Fitting a minibinder to a greasy face of polyprenol monophosphomannose synthase

An oily protein surface poses an awkward chemical problem: nonpolar side chains offer few directional bonds to hold a partner in one orientation. The site here, on a bacterial polyprenol monophosphomannose synthase, is mostly helical and rich in leucine, isoleucine and aromatic rings, with some polar groups among them.

The target sequence is: MKILVVIPTYNEKDNIEKMINSVLSLSLNGKENNNDRNNINRNKFNGDDNINAINLLIVDDNSPDGTNTIILNLKNKKIDGHYVFAERLFLIKRHAKLGLGTAYVEGFKFAAENNYDYVITMDCDFSHDPGEIKKFIETIENKKCGLVVGSRYKDGIRIINWKMSRLLISYFANIYAKFITGIDVTDLTGGFNAYSAECLNKINFKGIKSKGYAFQIEMKYRIVKQKCVYEEIPIIFYERTFGKSKMSKSIIFEAFFMVLKLRLGIYK

The starting binder, 83 residues long, is: DDDDDDDDGLSSRELRFLLRVAMFFFRFFTRLLDAGGDNPEDVLAALRAALDELRDFFSDFDDDDVDTLASYFKKFIREIAAR

This is the structural model for those sequences.
């Protein structure tokens, strides 16, 4: 099973090296590759379809701060003459700041072109704990899901360092979305998700024009409408920014009206 | 596509319920954004106002749906008031 983690970046120089190391150093549950320790270059093993592989794609929106340089230096990193990450770390450099939703769509296309079975989406800034990727993989291995939702609200609120008003807006926005769409999940707006390539291939990405939180809702809605099996797992969310997480009226009402449009079958 | 009636379309009652939910949440989010603060008392006031108007706003709909909505507001009121 081939799994692609997709992380969009813009000005992430302070986070990107630690994030790449965290994702690509993950042990799969109960399977430390002790027998593979002698084969630092994994090219000889990648011909076996039975091996679970986690690869990482960074979709960078032309960061001026050196984020790309750090990624390229990591791709070229060698230990004992062998590349550490080169076969598992990929970079798409885009020409301008094109927005989060289009970055994920680029990642979905990359996964299809390179025969990945699943795509996991997440943020770079450690608001999402890369250690929780294991929970997504365990869920995928136990069930053939088209969608696994990482929920900040499943089995309790698991958000650290939010202002109360921000928490209430997000929590009740998800209740609103649940009542309007009829989708039985607690977190439709979150960005930490796993998608099967099979279900992604059924989606017409040309019709998706939504941004921000509306993009997250639209993707999950469209996957569920394809009759794909979905599951929800609890995740912890860490707010990492001071004052940068202010929600504008326009962002909230874009999501609000997108939810209605989706349910009423109105497309533009 | 907008010209076609959808075979999975909503009943008249279902559509009224969904639009009522939308109107209710529009008012709630506007109130919460206008409060704009981290002050627990302002947040509680917004939650209590929403809870107080909920039954009148949905008086012509099923009590089960109204009770479900009310439970989310009551839960948060209890949690904030306990702090």
């Amino acid at each position: 099973m081939k799994i692609l983690v997709v992380i969009p970046t813009y000005n992430e120089k302070d986070n990107i090296e630690k994030m790449i190391n965290s994702v690509l150093s993950l042990s799969l549950n109960g399977k430390e590759n002790n027998n593979d320790r002698n084969n630092i270059n994994r090219n000889k093993f990648n011909g076996d379809d039975n091996i679970n592989a986690i690869n990482l794609l960074i979709v960078d929106d032309n960061s001026p701060d050196g984020t790309n340089t750090i990624i390229l230096n990591l791709k070229n990193k060698k230990i004992d003459g062998h590349y550490v990450f080169a076969e598992r770390l990929f970079l798409i450099k885009r020409h301008a700041k094109l927005g989060l939703g289009t970055a994920y769509v680029e990642g979905f296309k990359f996964a299809a072109e390179n025969n990945y079975d699943y795509v996991i989406t997440m943020d770079c800034d450690f608001s999402h704990d890369p250690g929780e990727i294991k929970k997504f993989i365990e869920t995928i291995e136990n069930k053939k899901c088209g969608l696994v939702v990482g929920s900040r609200y499943k089995d309790g609120i698991r958000i650290i360092n939010w202002k109360m008003s921000r928490l209430l807006i997000s929590y009740f926005a998800n209740i609103y979305a649940k009542f309007i769409t009829g989708i039985d999940v607690t977190d439709l707006t979150g960005g930490f998700n796993a998608y099967s390539a099979e279900c992604l291939n059924k989606i017409n990405f040309k019709g998706i024009k939504s941004k921000g939180y509306a993009f997250q809702i639209e993707m999950k809605y469209r996957i569920v409408k394809q009759k794909c099996v979905y599951e929800e797992i609890p995740i912890i969310f860490y707010e990492r920014t001071f004052g940068k997480s202010k929600m504008s009226k326009s962002i909230i009402f874009e999501a609000f009206f997108m939810v209605l449009k989706l349910r009423l079958g109105i497309y533009k | 596509d907008d010209d076609d009636d959808d075979d999975d379309g909503l009943s008249s009652r279902e559509l009224r319920f969904l639009l009522r939910v939308a109107m209710f949440f529009f008012r709630f989010f506007t109130r919460l954004l206008d409060a704009g603060g981290d002050n627990p008392e302002d947040v509680l006031a917004a939650l209590r106002a929403a809870l107080d108007e909920l039954r009148d706003f949905f008086s012509d709909f099923d009590d089960d749906d109204v009770d479900t909505l009310a439970s989310y507001f009551k839960k948060f009121i209890r949690e904030i008031a306990a702090r």

All structures and outcomes here are computed, and none has been tested experimentally. Each candidate is built on, and compared with, the current lead, which at first is the starting design. Substitutions are always in the binder.

What does Leu18→Val + Phe25→His do? Both sit in helix 2, Leu18 against the target's Ile180 and Phe25 against its Phe172 and Tyr176. Prediction: a much poorer binder, with no reliable placement on the target. A shorter side chain and a more polar ring probably weaken the oily contact, though their effects cannot be separated.

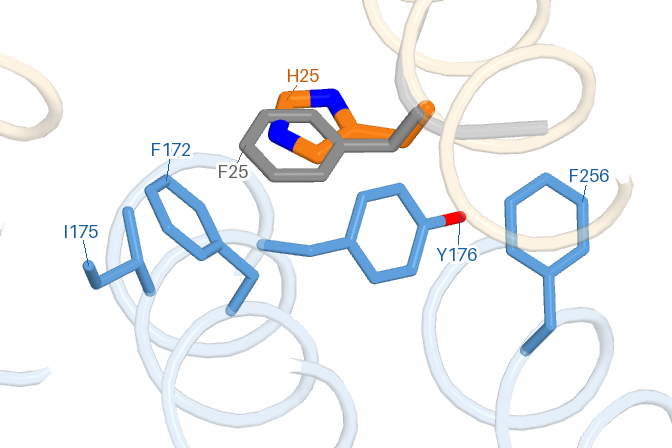
Phe25→His near target Phe172 and Tyr176, with the old side chain gray, the new one orange and target residues blue. Dashes in these pictures mark polar contacts in a single prediction; a bond that most other predictions lack is treated as absent in the text.

How about Phe25→Tyr + Val43→Trp? Phe25 meets those same target rings, while Val43 in helix 3 only grazes the target's Met164 and Leu168. Prediction: the effect is strongly negative, and the pose becomes uncertain. Burying a hydroxyl may be costly, or tryptophan may be too bulky.

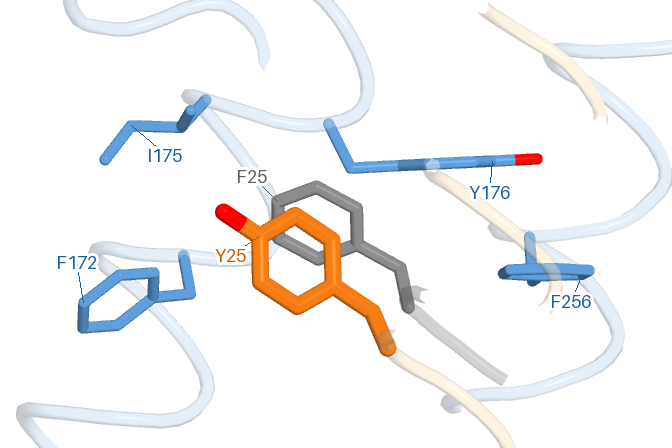
Phe25→Tyr, overlaid on the earlier pose, near target Phe172 and Tyr176.

What follows from Leu32→Phe + Leu33→Met? In helix 2, Leu32 touches target Leu168 and Ile169, and Leu33 touches Ile169, Lys249 and Ile252. Prediction: this is a far poorer binder. Phe32 adds target Ser165, while Met33 trades both isoleucines for Phe253. The binder's Phe29 also loses target Phe256, suggesting that the helix sits less snugly.

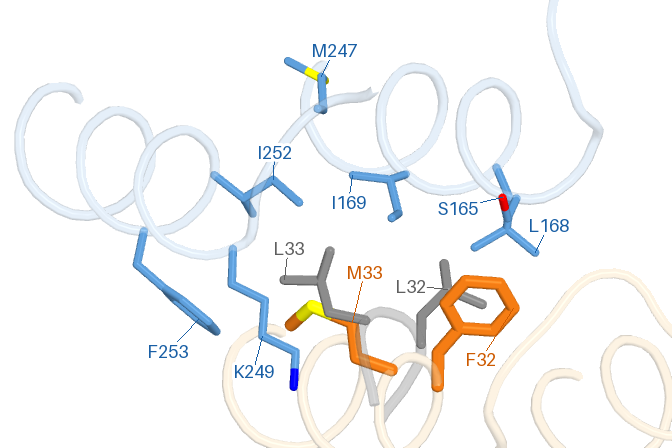
Leu32→Phe + Leu33→Met among target Leu168, Ile169, Lys249 and Phe253.

And Thr30→Gln + Ile80→Leu? Thr30 in helix 2 brushes target Phe253, and Ile80 in helix 4 rests on target Met164. Prediction: the effect is large and negative. Both new residues keep those partners, so their contacts explain little. Elsewhere, the binder's Tyr72 moves from target Tyr171 and Phe172 toward Phe179.

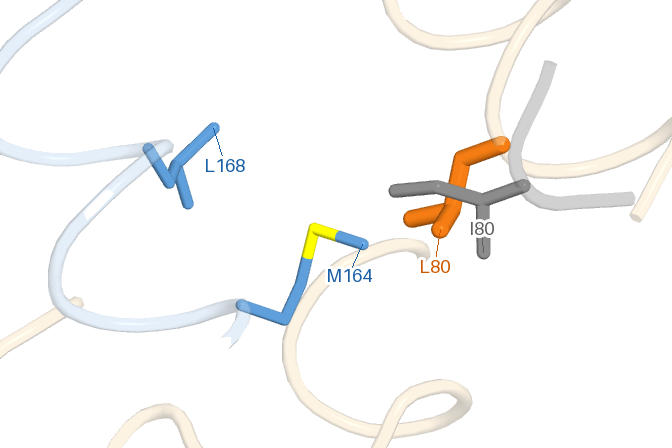
Ile80→Leu beside target Met164 and Leu168.

What happens with Leu47→Ile + Arg83→Phe? Leu47 in helix 3 contacts target Phe172, and the terminal Arg83 skims target Met164. Prediction: a poorer binder. Ile47 adds target Leu168, but Phe83 finds no lasting partner. The binder's Val21 leaves target Ile180 and its Tyr72 shifts again, which may outweigh the gain.

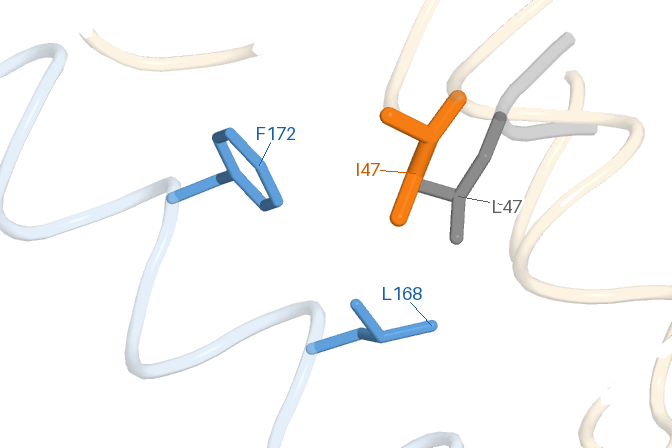
Leu47→Ile beside target Leu168 and Phe172.

Where does Leu10→Ala + Leu69→Ile lead? Leu10, in a loop, lies against target Arg263, and Leu69 in helix 4 against target Phe179. Prediction: to a much poorer binder. Neither replacement holds a steady contact. The binder's Glu14 forms a salt bridge with Arg263, apparently too little to repay the lost packing.

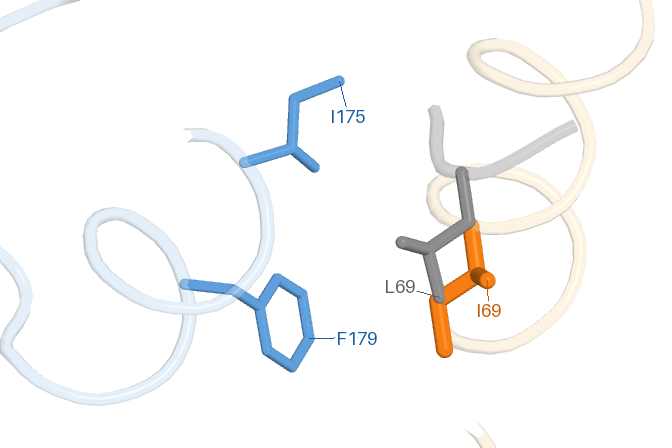
Leu69→Ile near target Ile175 and Phe179.

What of Leu18→Ile + Phe29→Leu? Leu18 touches target Ile180, while Phe29 in helix 2 spans target Phe172, Ala173 and Phe256. Prediction: the effect is sharply negative. Ile18 keeps its partner and adds target Arg263, but Leu29 reaches only Ile169. Losing a ring that bridges target helices is the likelier cause.

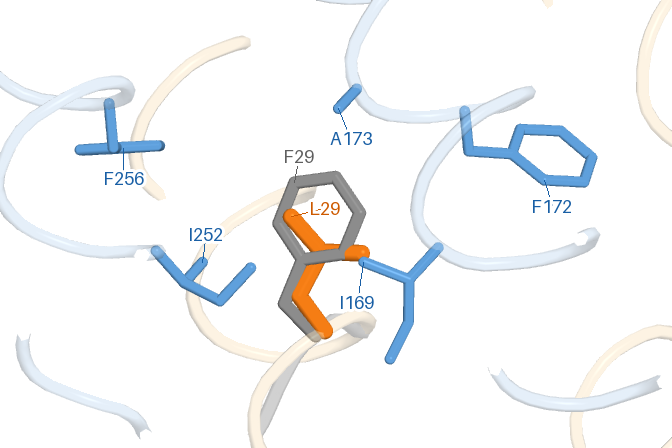
Phe29→Leu among target Ile169, Phe172, Ala173 and Phe256.

How does Phe26→Leu + Tyr72→Glu fare? Phe26 in helix 2 meets target Phe253, Phe256 and Phe257, and Tyr72 in helix 4 meets Tyr171, Phe172 and Ile175. Prediction: it is a better binder and becomes the current lead. Leu26 gives up Phe257, and the neighboring binder residue Ala22 gains Phe256. Glu72 keeps the tyrosine's partners and hydrogen-bonds to Tyr171. That directional bond may steady helix 4, or the smaller leucine may let helix 2 settle.

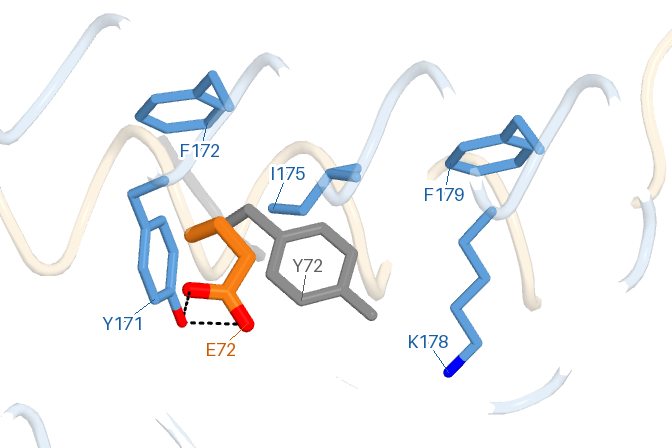
Tyr72→Glu beside target Tyr171, Phe172 and Ile175.

What does Asp6→Tyr + Leu33→Gln bring? Asp6 in helix 1 forms a salt bridge with target Lys225, and Leu33 now contacts target Ile169, Lys249, Ile252 and Phe253. Prediction: a far poorer binder, without a dependable pose. Removing the charge pair could be responsible, as could putting an amide in a greasy hollow.

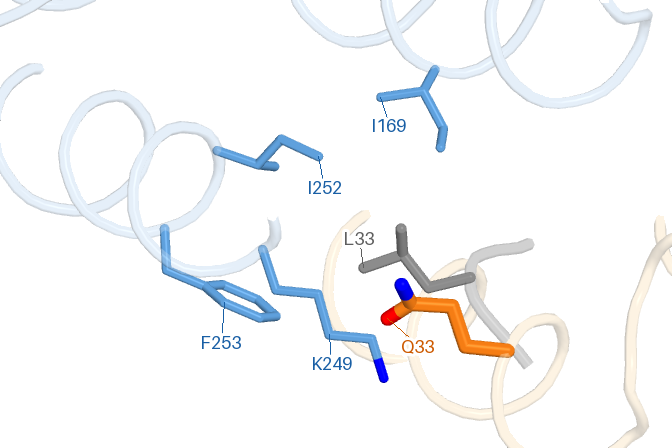
Leu33→Gln, overlaid on the earlier pose, among target Ile169, Lys249, Ile252 and Phe253.

And Leu32→Arg + Glu72→Arg? Leu32 lies on target Leu168 and Ile169, and Glu72 bonds to target Tyr171. Prediction: the effect is heavily negative, leaving the binder's position unresolved. Arg32 would bring charge onto an oily patch, and Arg72 cannot accept a hydrogen bond as glutamate does; either may matter.

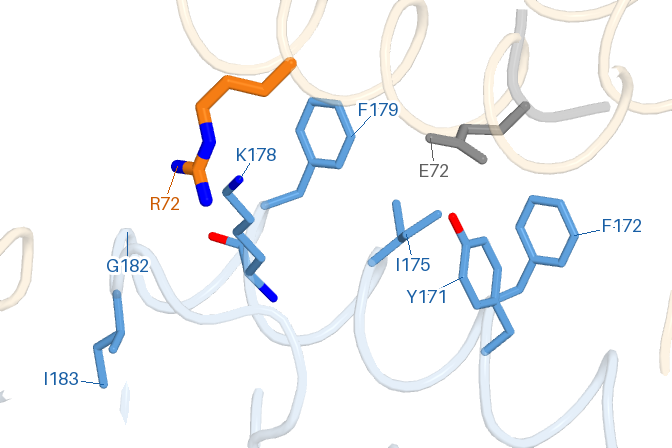
Glu72→Arg, overlaid on the earlier pose, near target Tyr171, Ile175 and Lys178.

What comes of Glu72→Asp + Phe73→Val? These helix 4 neighbors both touch target Phe172, with Glu72 also bonding to Tyr171. Prediction: a much poorer binder, and no convincing complex. Aspartate keeps the charge but may lack the reach, while valine gives up ring-to-ring packing.

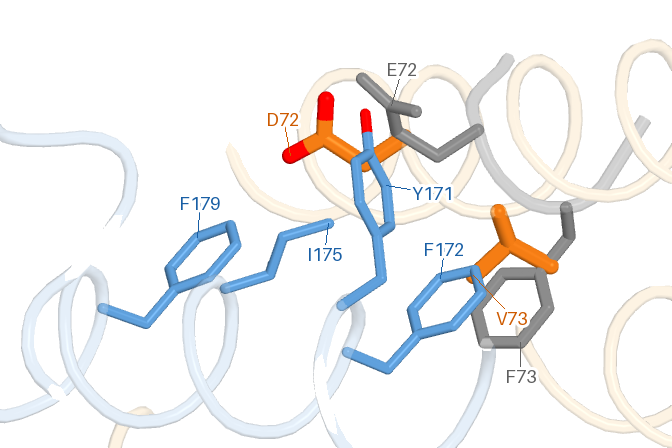
Glu72→Asp + Phe73→Val, overlaid on the earlier pose, near target Tyr171 and Phe172.

How about Ala22→Met + Phe73→Tyr? Ala22 in helix 2 sits against target Phe256 and Leu260, and Phe73 against Phe172. Prediction: the effect is strongly negative, with no trustworthy pose. Methionine may crowd a space suited to alanine, or the new hydroxyl may lack a partner.

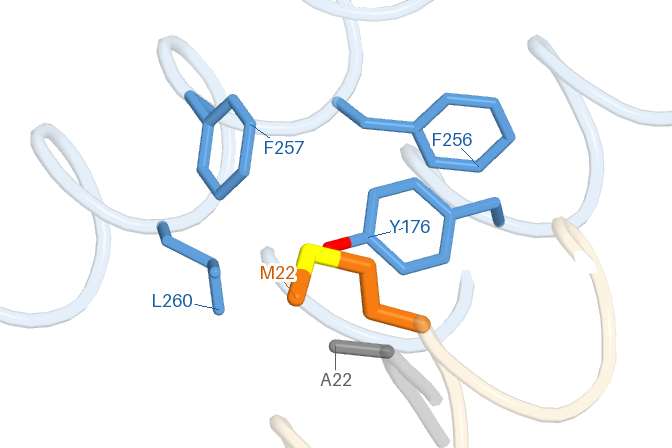
Ala22→Met near target Phe256 and Leu260.

What happens with Val43→Leu + Glu79→Tyr? Val43 only grazes target Met164 and Leu168, and Glu79 in helix 4 has no steady target contact. Prediction: a better binder, carried forward as the current lead. Leu43 packs against target Met164, Ser165 and Leu168, and Tyr79 also covers Met164. The binder's Asp38 gains hydrogen bonds to Ser165. Together the substitutions appear to bury an underused edge of the site.

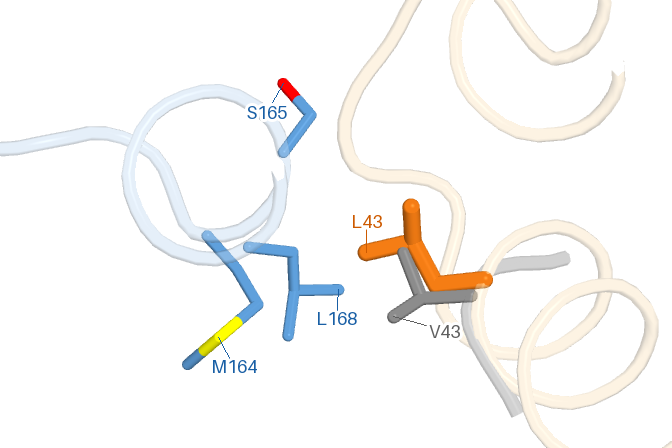
Val43→Leu against target Met164, Ser165 and Leu168.

What does Phe28→Arg + Asp34→Glu do? In helix 2, Phe28 contacts target Phe172, and Asp34 now only brushes target Lys249. Prediction: this is a far poorer binder, with no assured placement. Swapping a ring for a charge beside Phe172 seems more disruptive than lengthening an acid, though neither is tested alone.

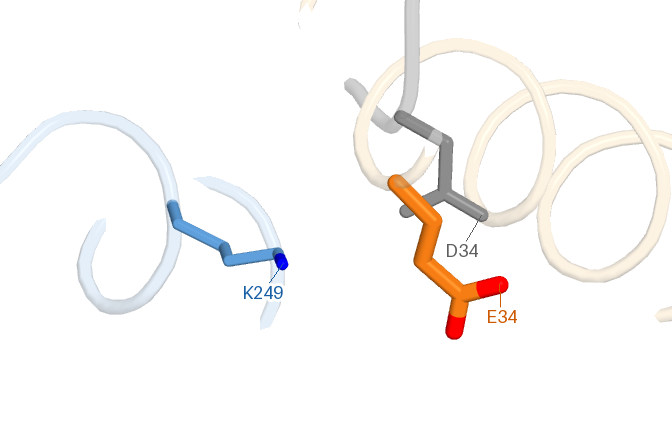
Asp34→Glu, overlaid on the earlier pose, near target Lys249.

And Leu32→Val + Thr68→Lys? Leu32 rests on target Leu168 and Ile169, while Thr68 in helix 4 has no lasting target contact in this lead. Prediction: the effect is about neutral, and the lead stays. Val32 exchanges Leu168 for Ser165, and Lys68 finds no partner. The binder's Phe29 and Leu33 pick up target Ile169, perhaps offsetting contacts lost at Phe179 and Arg263.

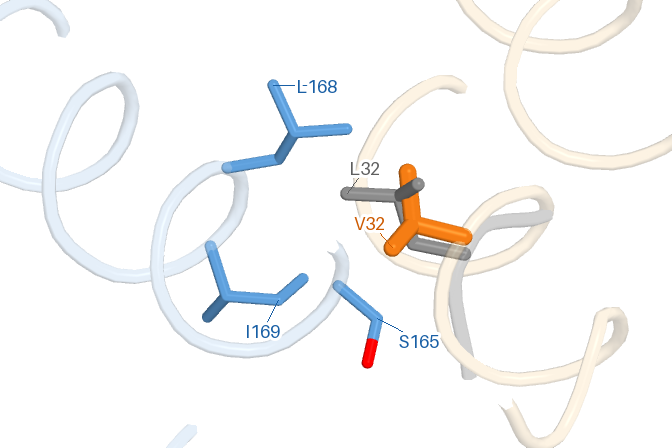
Leu32→Val beside target Ser165, Leu168 and Ile169.

What follows from Leu10→Pro + Leu33→Phe? Leu10 now touches target Arg263 and Leu264, and Leu33 touches Lys249, Ile252 and Phe253. Prediction: essentially no change, so neither is kept. Pro10 retains only Leu264, while Phe33 holds the leucine's partners and adds Ile169. The hollow evidently has room for a ring.

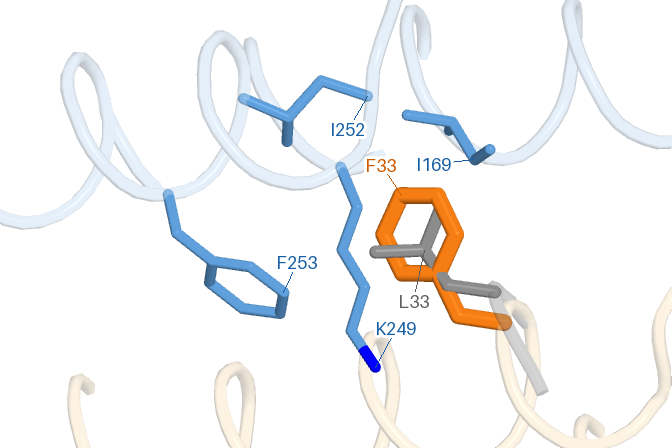
Leu33→Phe among target Ile169, Lys249, Ile252 and Phe253.

How does Leu10→Phe + Leu18→Ile fare? Both leucines contact target Arg263, with Leu10 also on Leu264 and Leu18 on Ile180. Prediction: a comparable binder, which leaves the lead in place. Phe10 keeps its partners, and Ile18 trades Ile180 for Leu264. Tolerance of Ile18 here supports the suspicion that Phe29→Leu drove the earlier loss, although the surrounding sequence differs.

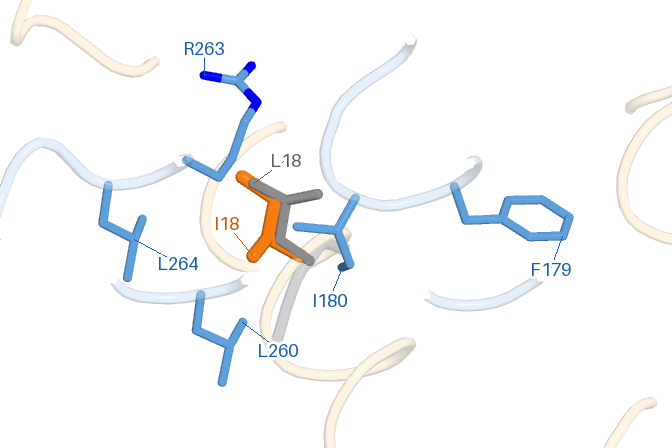
Leu18→Ile near target Ile180, Arg263 and Leu264.

The best design overall carries Phe26→Leu + Val43→Leu + Tyr72→Glu + Glu79→Tyr. It is a far better predicted binder than the start, and its interface is modelled with confidence.

Its sequence is: DDDDDDDDGLSSRELRFLLRVAMFFLRFFTRLLDAGGDNPEDLLAALRAALDELRDFFSDFDDDDVDTLASEFKKFIRYIAAR

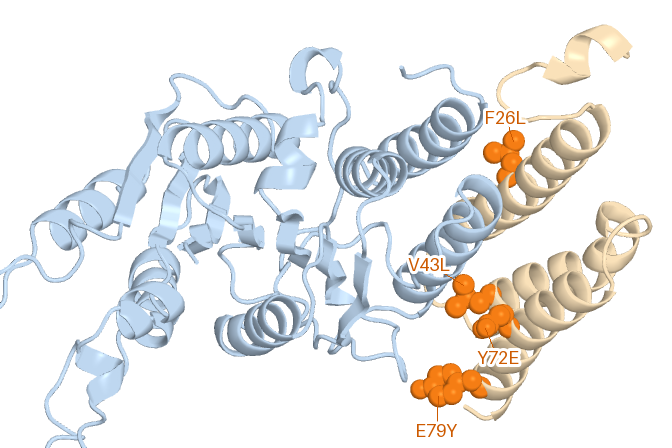
The final complex, with the target pale blue, the binder pale orange and side chains that differ from the start as orange spheres.

Because substitutions come in pairs, what this target wants is partly inferred. The predictions favor an aromatic core, with the binder's Phe25, Phe28, Phe29, Phe73 and Phe76 gathered around target Phe172. Along helix 2 they favor a small Ala22 and a leucine at 26 facing target Phe256, and nonpolar side chains at 32 and 33. There is some latitude: valine is tolerated at binder position 32, phenylalanine at 33, proline or phenylalanine at 10, and isoleucine at 18.

Toward the edges, the predictions favor the binder's Leu43 and Tyr79 covering target Met164, its Asp38 bonding to target Ser165, and a full-length glutamate at 72 reaching target Tyr171. They argue against adding charge or polar groups to the oily center, shrinking the core rings, or crowding position 22.